Client: The site I want to cover on GTP cyclohydrolase 1 mixes greasy, aromatic surface with acidic and basic side chains. How does a small binder bury the one while accommodating the other?

Target sequence: MIDKEKIIEGIKLFLEGIGEDITREGIKETPERVAKMWEEFEKERSFDFKLFEEYSNYSEMIIVKDIPFYSMCEHHLLPFFGKAHIAYIPNKKICGLSKLVRTVRAMALKPQVQERLTEEIADIVQKELEPMGVGVVIEAEHLCMSMRGVRSPGHCTVTSSLRGNFLSDIRTKEEFFKLIRQ

Starting binder, 73 residues: MSYFERLADGYKRLVDFLKENKKENPDDFAKYGKRMAFMFQVSALLHLGPAIKNKEDAEKLKKLLDDFQEIMN

Predicted complex (target, then binder):
Amino acid sequence: MIDKEKIIEGIKLFLEGIGEDITREGIKETPERVAKMWEEFEKERSFDFKLFEEYSNYSEMIIVKDIPFYSMCEHHLLPFFGKAHIAYIPNKKICGLSKLVRTVRAMALKPQVQERLTEEIADIVQKELEPMGVGVVIEAEHLCMSMRGVRSPGHCTVTSSLRGNFLSDIRTKEEFFKLIRQ
Amino acid sequence: MSYFERLADGYKRLVDFLKENKKENPDDFAKYGKRMAFMFQVSALLHLGPAIKNKEDAEKLKKLLDDFQEIMN
Repeated sequence: MIDKEKIIEGIKLFLEGIGEDITREGIKETPERVAKMWEEFEKERSFDFKLFEEYSNYSEMIIVKDIPFYSMCEHHLLPFFGKAHIAYIPNKKICGLSKLVRTVRAMALKPQVQERLTEEIADIVQKELEPMGVGVVIEAEHLCMSMRGVRSPGHCTVTSSLRGNFLSDIRTKEEFFKLIRQ
Repeated sequence: MSYFERLADGYKRLVDFLKENKKENPDDFAKYGKRMAFMFQVSALLHLGPAIKNKEDAEKLKKLLDDFQEIMN
């Protein structure tokens, strides 16, 4: 559960710590606005992850690619952002594509690590749809990397999580990565 | 490039990404992207504000904050 009062006080102390006047008009409401936003993130994260919508004999790869996402790196609370790609091969159960998008957003709306975000999405799809396999790829830019000068502008970090026949069948794996690049 | 400049350039690319997503999927942006834009505006202020070394940095930060605000409008 979000403790709104702790968030408000924490943001006030942070702003004071960096030398801001927390009474000035442009910033005096910022602590409460941040706390309210985290309450809304909690609501988005707690939506029902029941993905299944209907039975189908469809047996080919279903893919939603280029899902935009935004998150915050737990190490510095600096942004990382980019695209997520989710695919599965059904075993009777399919879901609406909008639920896959919501799954990405729900898992991103908290302090995160890109590898964990990738695994959590794959875990949910595997659990809820019980598919023949799952593939999740995330490609993102991290502002903490940019500030260190380690990478040129436009860099991205790629992570993947493959389950079932996406992992065991090279043809399925290759088809997935080919479709992402289109 | 300075610490300020490298980080500010990252926020600029984030603004560009948000603008693109707003154009491509306005309903999704109104629901989710707009809130993230606000959080990133706050993030930019909190991380870049202390790193200002000169007037040019301050002007660049102001423009960046204005860009985030425009996206949310």

Consultant: It uses two helices. The first lies mainly across the target's strands, and the second reaches the target's helices too. All structures and binding changes here come from computation, with none measured. Each trial compares one mutation with the reference, the best design so far.

Client: Take Y32F, in the binder's second helix, where the tyrosine only grazes target R105.

Consultant: Predicted affinity stays about level, so the starting design remains the reference. The phenylalanine lies against target E44, R105 and L109, but the extra contact brings no evident benefit.

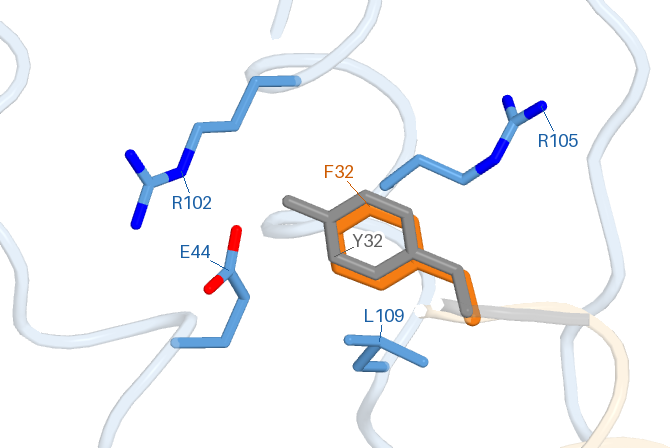
Y32F beside target E44, R102, R105 and L109, with the old side chain gray, the new one orange and target residues blue. Only one of the repeated predictions is pictured each time, with dashes for its possible hydrogen bonds; some don't hold up in repeat predictions, and the text doesn't count them.

Client: In the first helix, binder Y11 rests on target P79 and L143. What does Y11W do?

Consultant: It makes little difference to predicted affinity. The larger ring also reaches target L78, while binder Y3 loses target M147 and binder L7 loses target L143. The gain and losses may cancel.

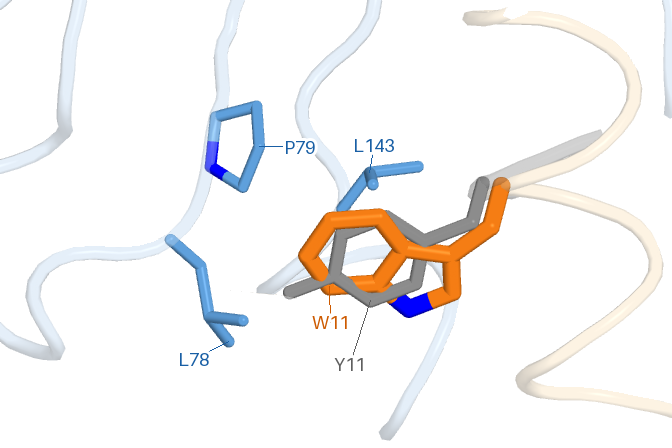
Y11W with target L78, P79 and L143.

Client: Binder L14 sits against target P79 and F81. What about L14Y?

Consultant: Predicted affinity falls sharply. No reliable bound arrangement emerges, so there are no new contacts to read. A bulky ring with a polar tip may be hard to fit into this nonpolar spot.

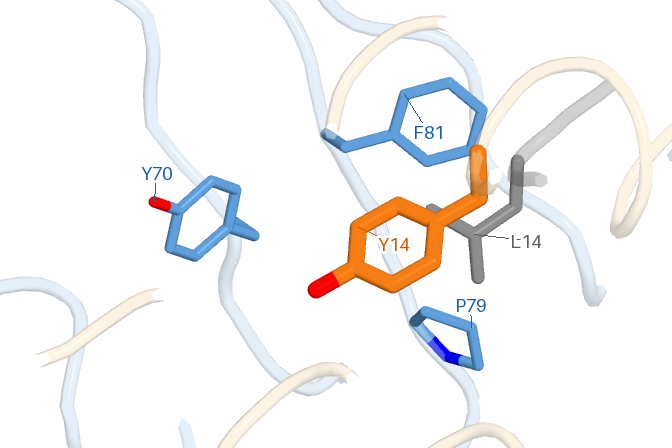
L14Y with target Y70, P79 and F81.

Client: And L14F, replacing that same leucine over target P79 and F81?

Consultant: Predicted affinity falls, though less than with tyrosine. The ring keeps both partners and adds target Y70, while binder F40 shifts from Y70 to target M72. Both aromatics probably crowd a space that suits leucine, and tyrosine's hydroxyl may add a burial cost. Leucine stays.

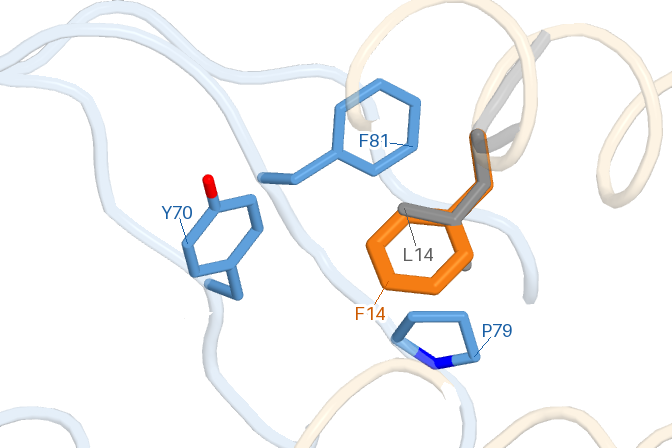
L14F with target Y70, P79 and F81.

Client: Binder L45, in the second helix, just brushes I27 in a target loop. How does L45R fare?

Consultant: Predicted affinity rises a great deal, and this becomes the reference. The arginine lies against I27, yet it also comes near the positive target R24, and binder R35 loses its salt bridge to target E44. Those contacts don't explain a gain this large.

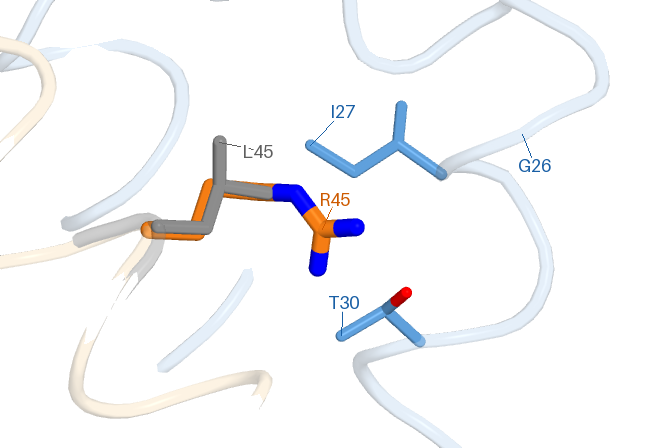
L45R with target G26, I27 and T30.

Client: Binder N21, in the first helix, touches target P68 and hydrogen-bonds to target Y70. What happens with N21D?

Consultant: The mutation raises predicted affinity and joins L45R in the reference. Aspartate keeps those interactions, packs against Y70 and forms a salt bridge with target R105. Nearby, binder K31, Y32 and R35 pick up target E44, A106 and F41 respectively, though Y32 leaves Y70. The likely advantage is a complementary charge added with almost no change of shape.

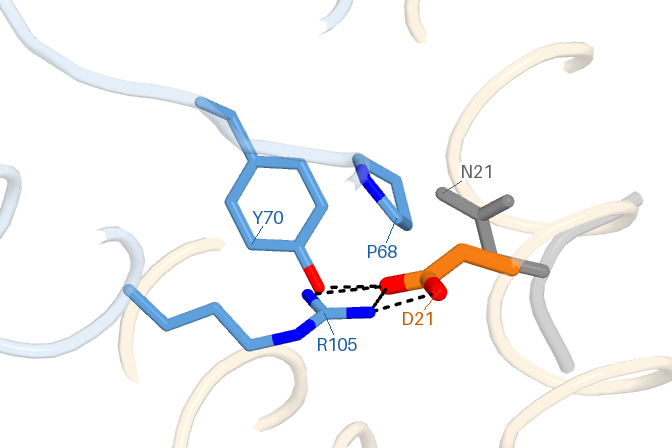
N21D with target P68, Y70 and R105.

Client: Binder Y32 now contacts target E44, R105, A106 and L109. What does Y32F do in this setting?

Consultant: Again predicted affinity hardly moves. The ring trades E44 for target R102 and holds the rest. The hydroxyl seems dispensable in both backgrounds, but removing it earns nothing, so tyrosine stays.

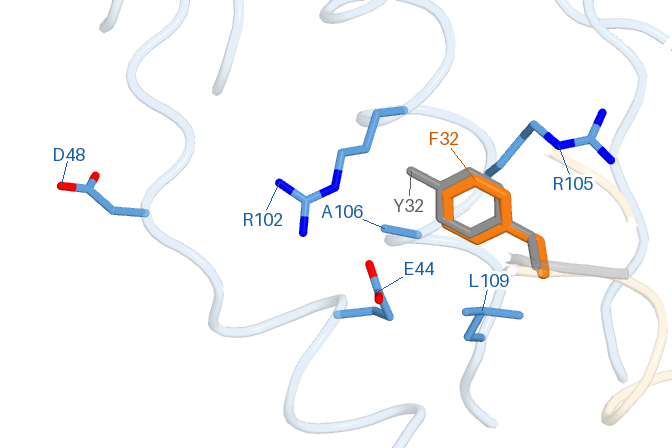
Y32F with target E44, D48, R102, R105, A106 and L109.

Client: Binder R13, in the first helix, forms a salt bridge with target E141 and a hydrogen bond with target S146. What about R13Y?

Consultant: Here predicted affinity falls, and arginine is retained. Tyrosine leans on target P153 and makes neither polar interaction. A neutral ring apparently cannot replace a long, positive side chain that serves both partners.

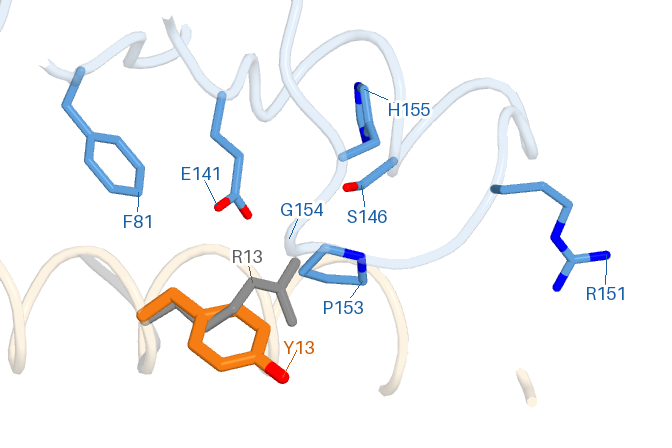
R13Y with target F81, E141, S146, R151, P153, G154 and H155.

Client: How about L46M, where the binder's leucine meets F14 on a target helix?

Consultant: There is no real change in predicted affinity. Methionine meets the same F14, while binder Y32 loses target L109. Either nonpolar chain seems able to cover this patch.

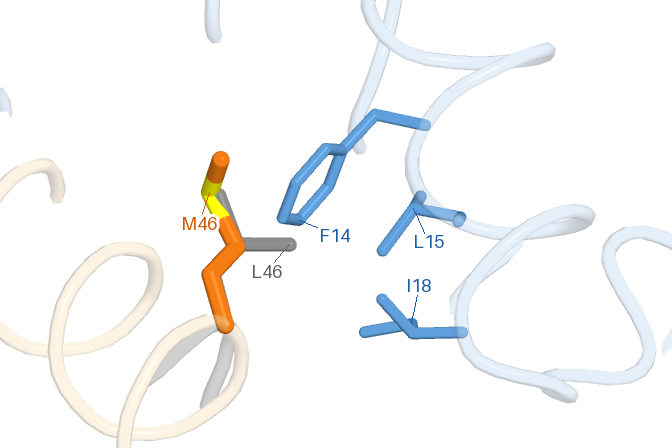
L46M with target F14, L15 and I18.

Client: Binder M39, in the second helix, nestles among target M37, W38 and M72. What does M39F bring?

Consultant: Predicted affinity is much the same. The ring retains M37 and M72 but not W38, and binder F40 loses target M72. The spot appears to tolerate a ring without rewarding it.

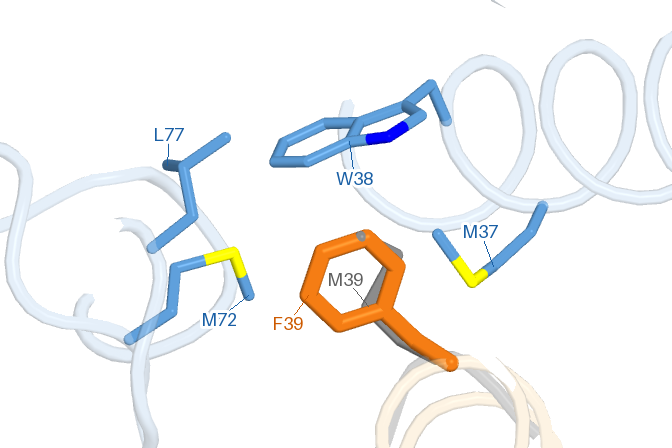
M39F with target M37, W38, M72 and L77.

Client: Binder D21 touches target P68, hydrogen-bonds to Y70 and pairs with R105. What about reversing its charge with D21R?

Consultant: That lowers predicted affinity, so aspartate stays. Arginine still touches P68, but the hydrogen bond and salt bridge are gone, and its charge sits near the positive target K83. Binder F17 also loses K83, amid other small rearrangements. The order of aspartate, then asparagine, with arginine also behind aspartate, suggests that this basic neighborhood prefers a short, acidic hydrogen-bond acceptor.

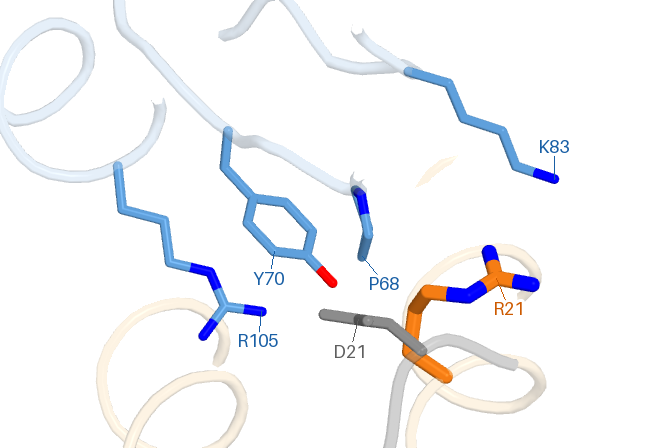
D21R with target P68, Y70, K83 and R105.

Client: Near the start of the first helix, binder Y3 leans on target M147. What does Y3E do?

Consultant: Predicted affinity holds steady. Glutamate still touches M147, so this peripheral contact probably doesn't need a ring.

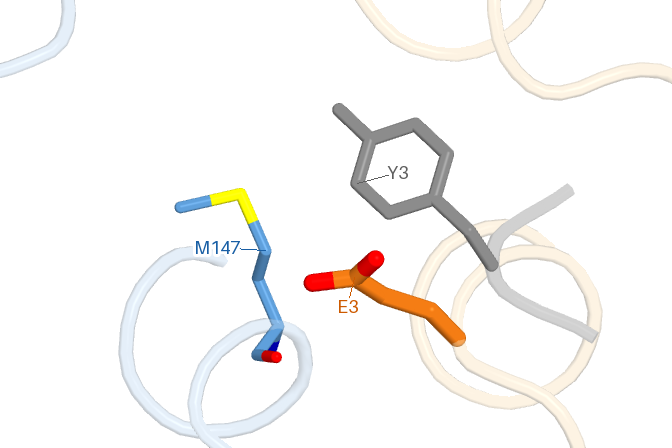
Y3E with target M147.

Client: Binder M1, at the chain's tip, has no lasting contact with the target. And M1T?

Consultant: The two are about equal in predicted affinity. Threonine finds no stable partner either, as might be expected outside the interface.

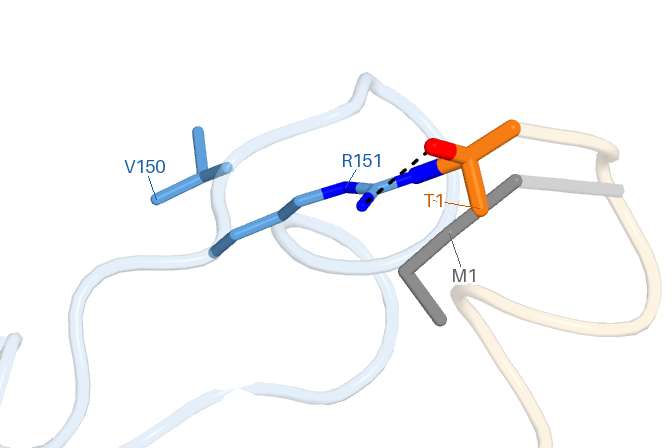
M1T with target V150 and R151.

Client: Binder V42, in the second helix, lightly touches target T30 and V34. What comes of V42I?

Consultant: Predicted affinity is essentially unchanged. Isoleucine only skims the same residues, so its extra carbon apparently buries little more surface.

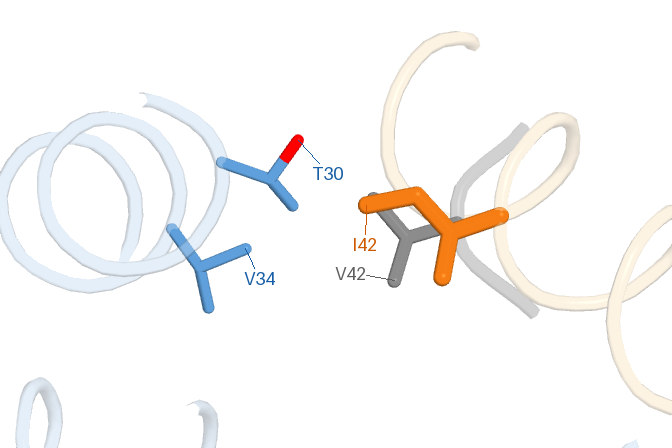
V42I with target T30 and V34.

Client: Binder L18, in the first helix, lies against target Y70. What about L18I?

Consultant: The swap leaves predicted affinity about where it is. Isoleucine keeps Y70, while binder M36 loses target M72. The exact branching seems to matter little here.

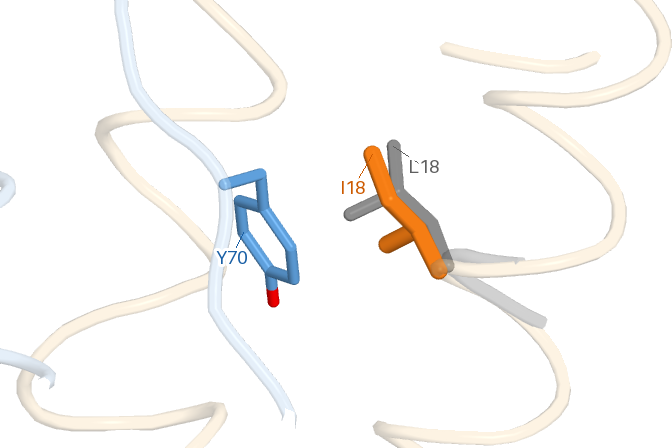
L18I with target Y70.

Client: Back at binder Y11, resting on target P79 and L143, how does Y11F compare?

Consultant: Predicted affinity neither rises nor falls appreciably. Phenylalanine keeps both and adds target L78. All three aromatics perform alike, which suggests that a ring is enough and the hydroxyl contributes little.

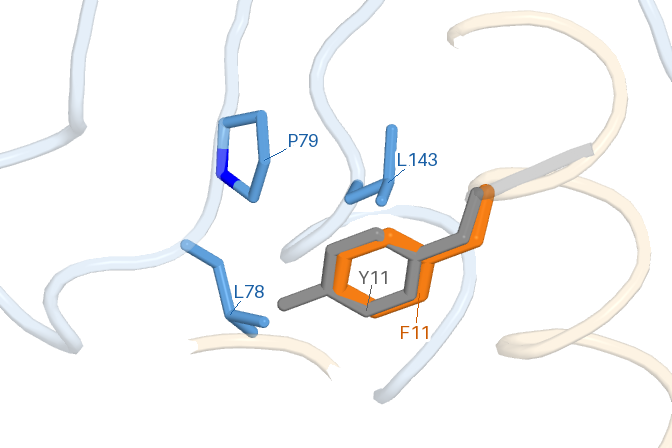
Y11F with target L78, P79 and L143.

Client: Which design comes out best overall?

Consultant: The one carrying L45R and N21D. Its predicted affinity is far above that of the start, and its interface is modelled with confidence.

Final binder: MSYFERLADGYKRLVDFLKEDKKENPDDFAKYGKRMAFMFQVSARLHLGPAIKNKEDAEKLKKLLDDFQEIMN

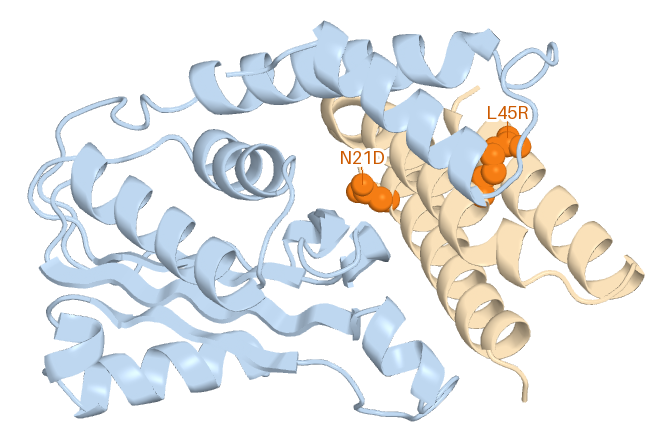
The whole final complex, with the target pale blue, the binder pale orange and the side chains that differ from the start as orange spheres.

Client: So what does this target want from a binder?

Consultant: The predictions favor a nonpolar center bordered by matched charges. On the binder's first helix, Y11, L14, F17 and L18 cover the patch around target Y70, P79, F81 and L143. On its second, M36, M39 and F40 gather around target M72, while L46 and P50 meet target F14 and I18. Binder F17, M36, F40 and P50 are never varied, so their roles rest on modelled contacts alone.

Among the positions tested, the predictions favor leucine at binder 14, arginine at 13 facing target E141 and S146, and aspartate at 21 facing target Y70 and R105. Arginine at binder 45 gives the largest predicted gain, though its cause is unclear. Binder positions 11 and 32 accept different rings, and 18, 39, 42 and 46 accept the nonpolar swaps tried.

They argue against aromatic bulk at binder 14, trading the charge at 13 for a ring, and a positive side chain at 21. Extra contact alone is a poor guide: L14F touches more of the target, yet its predicted affinity falls.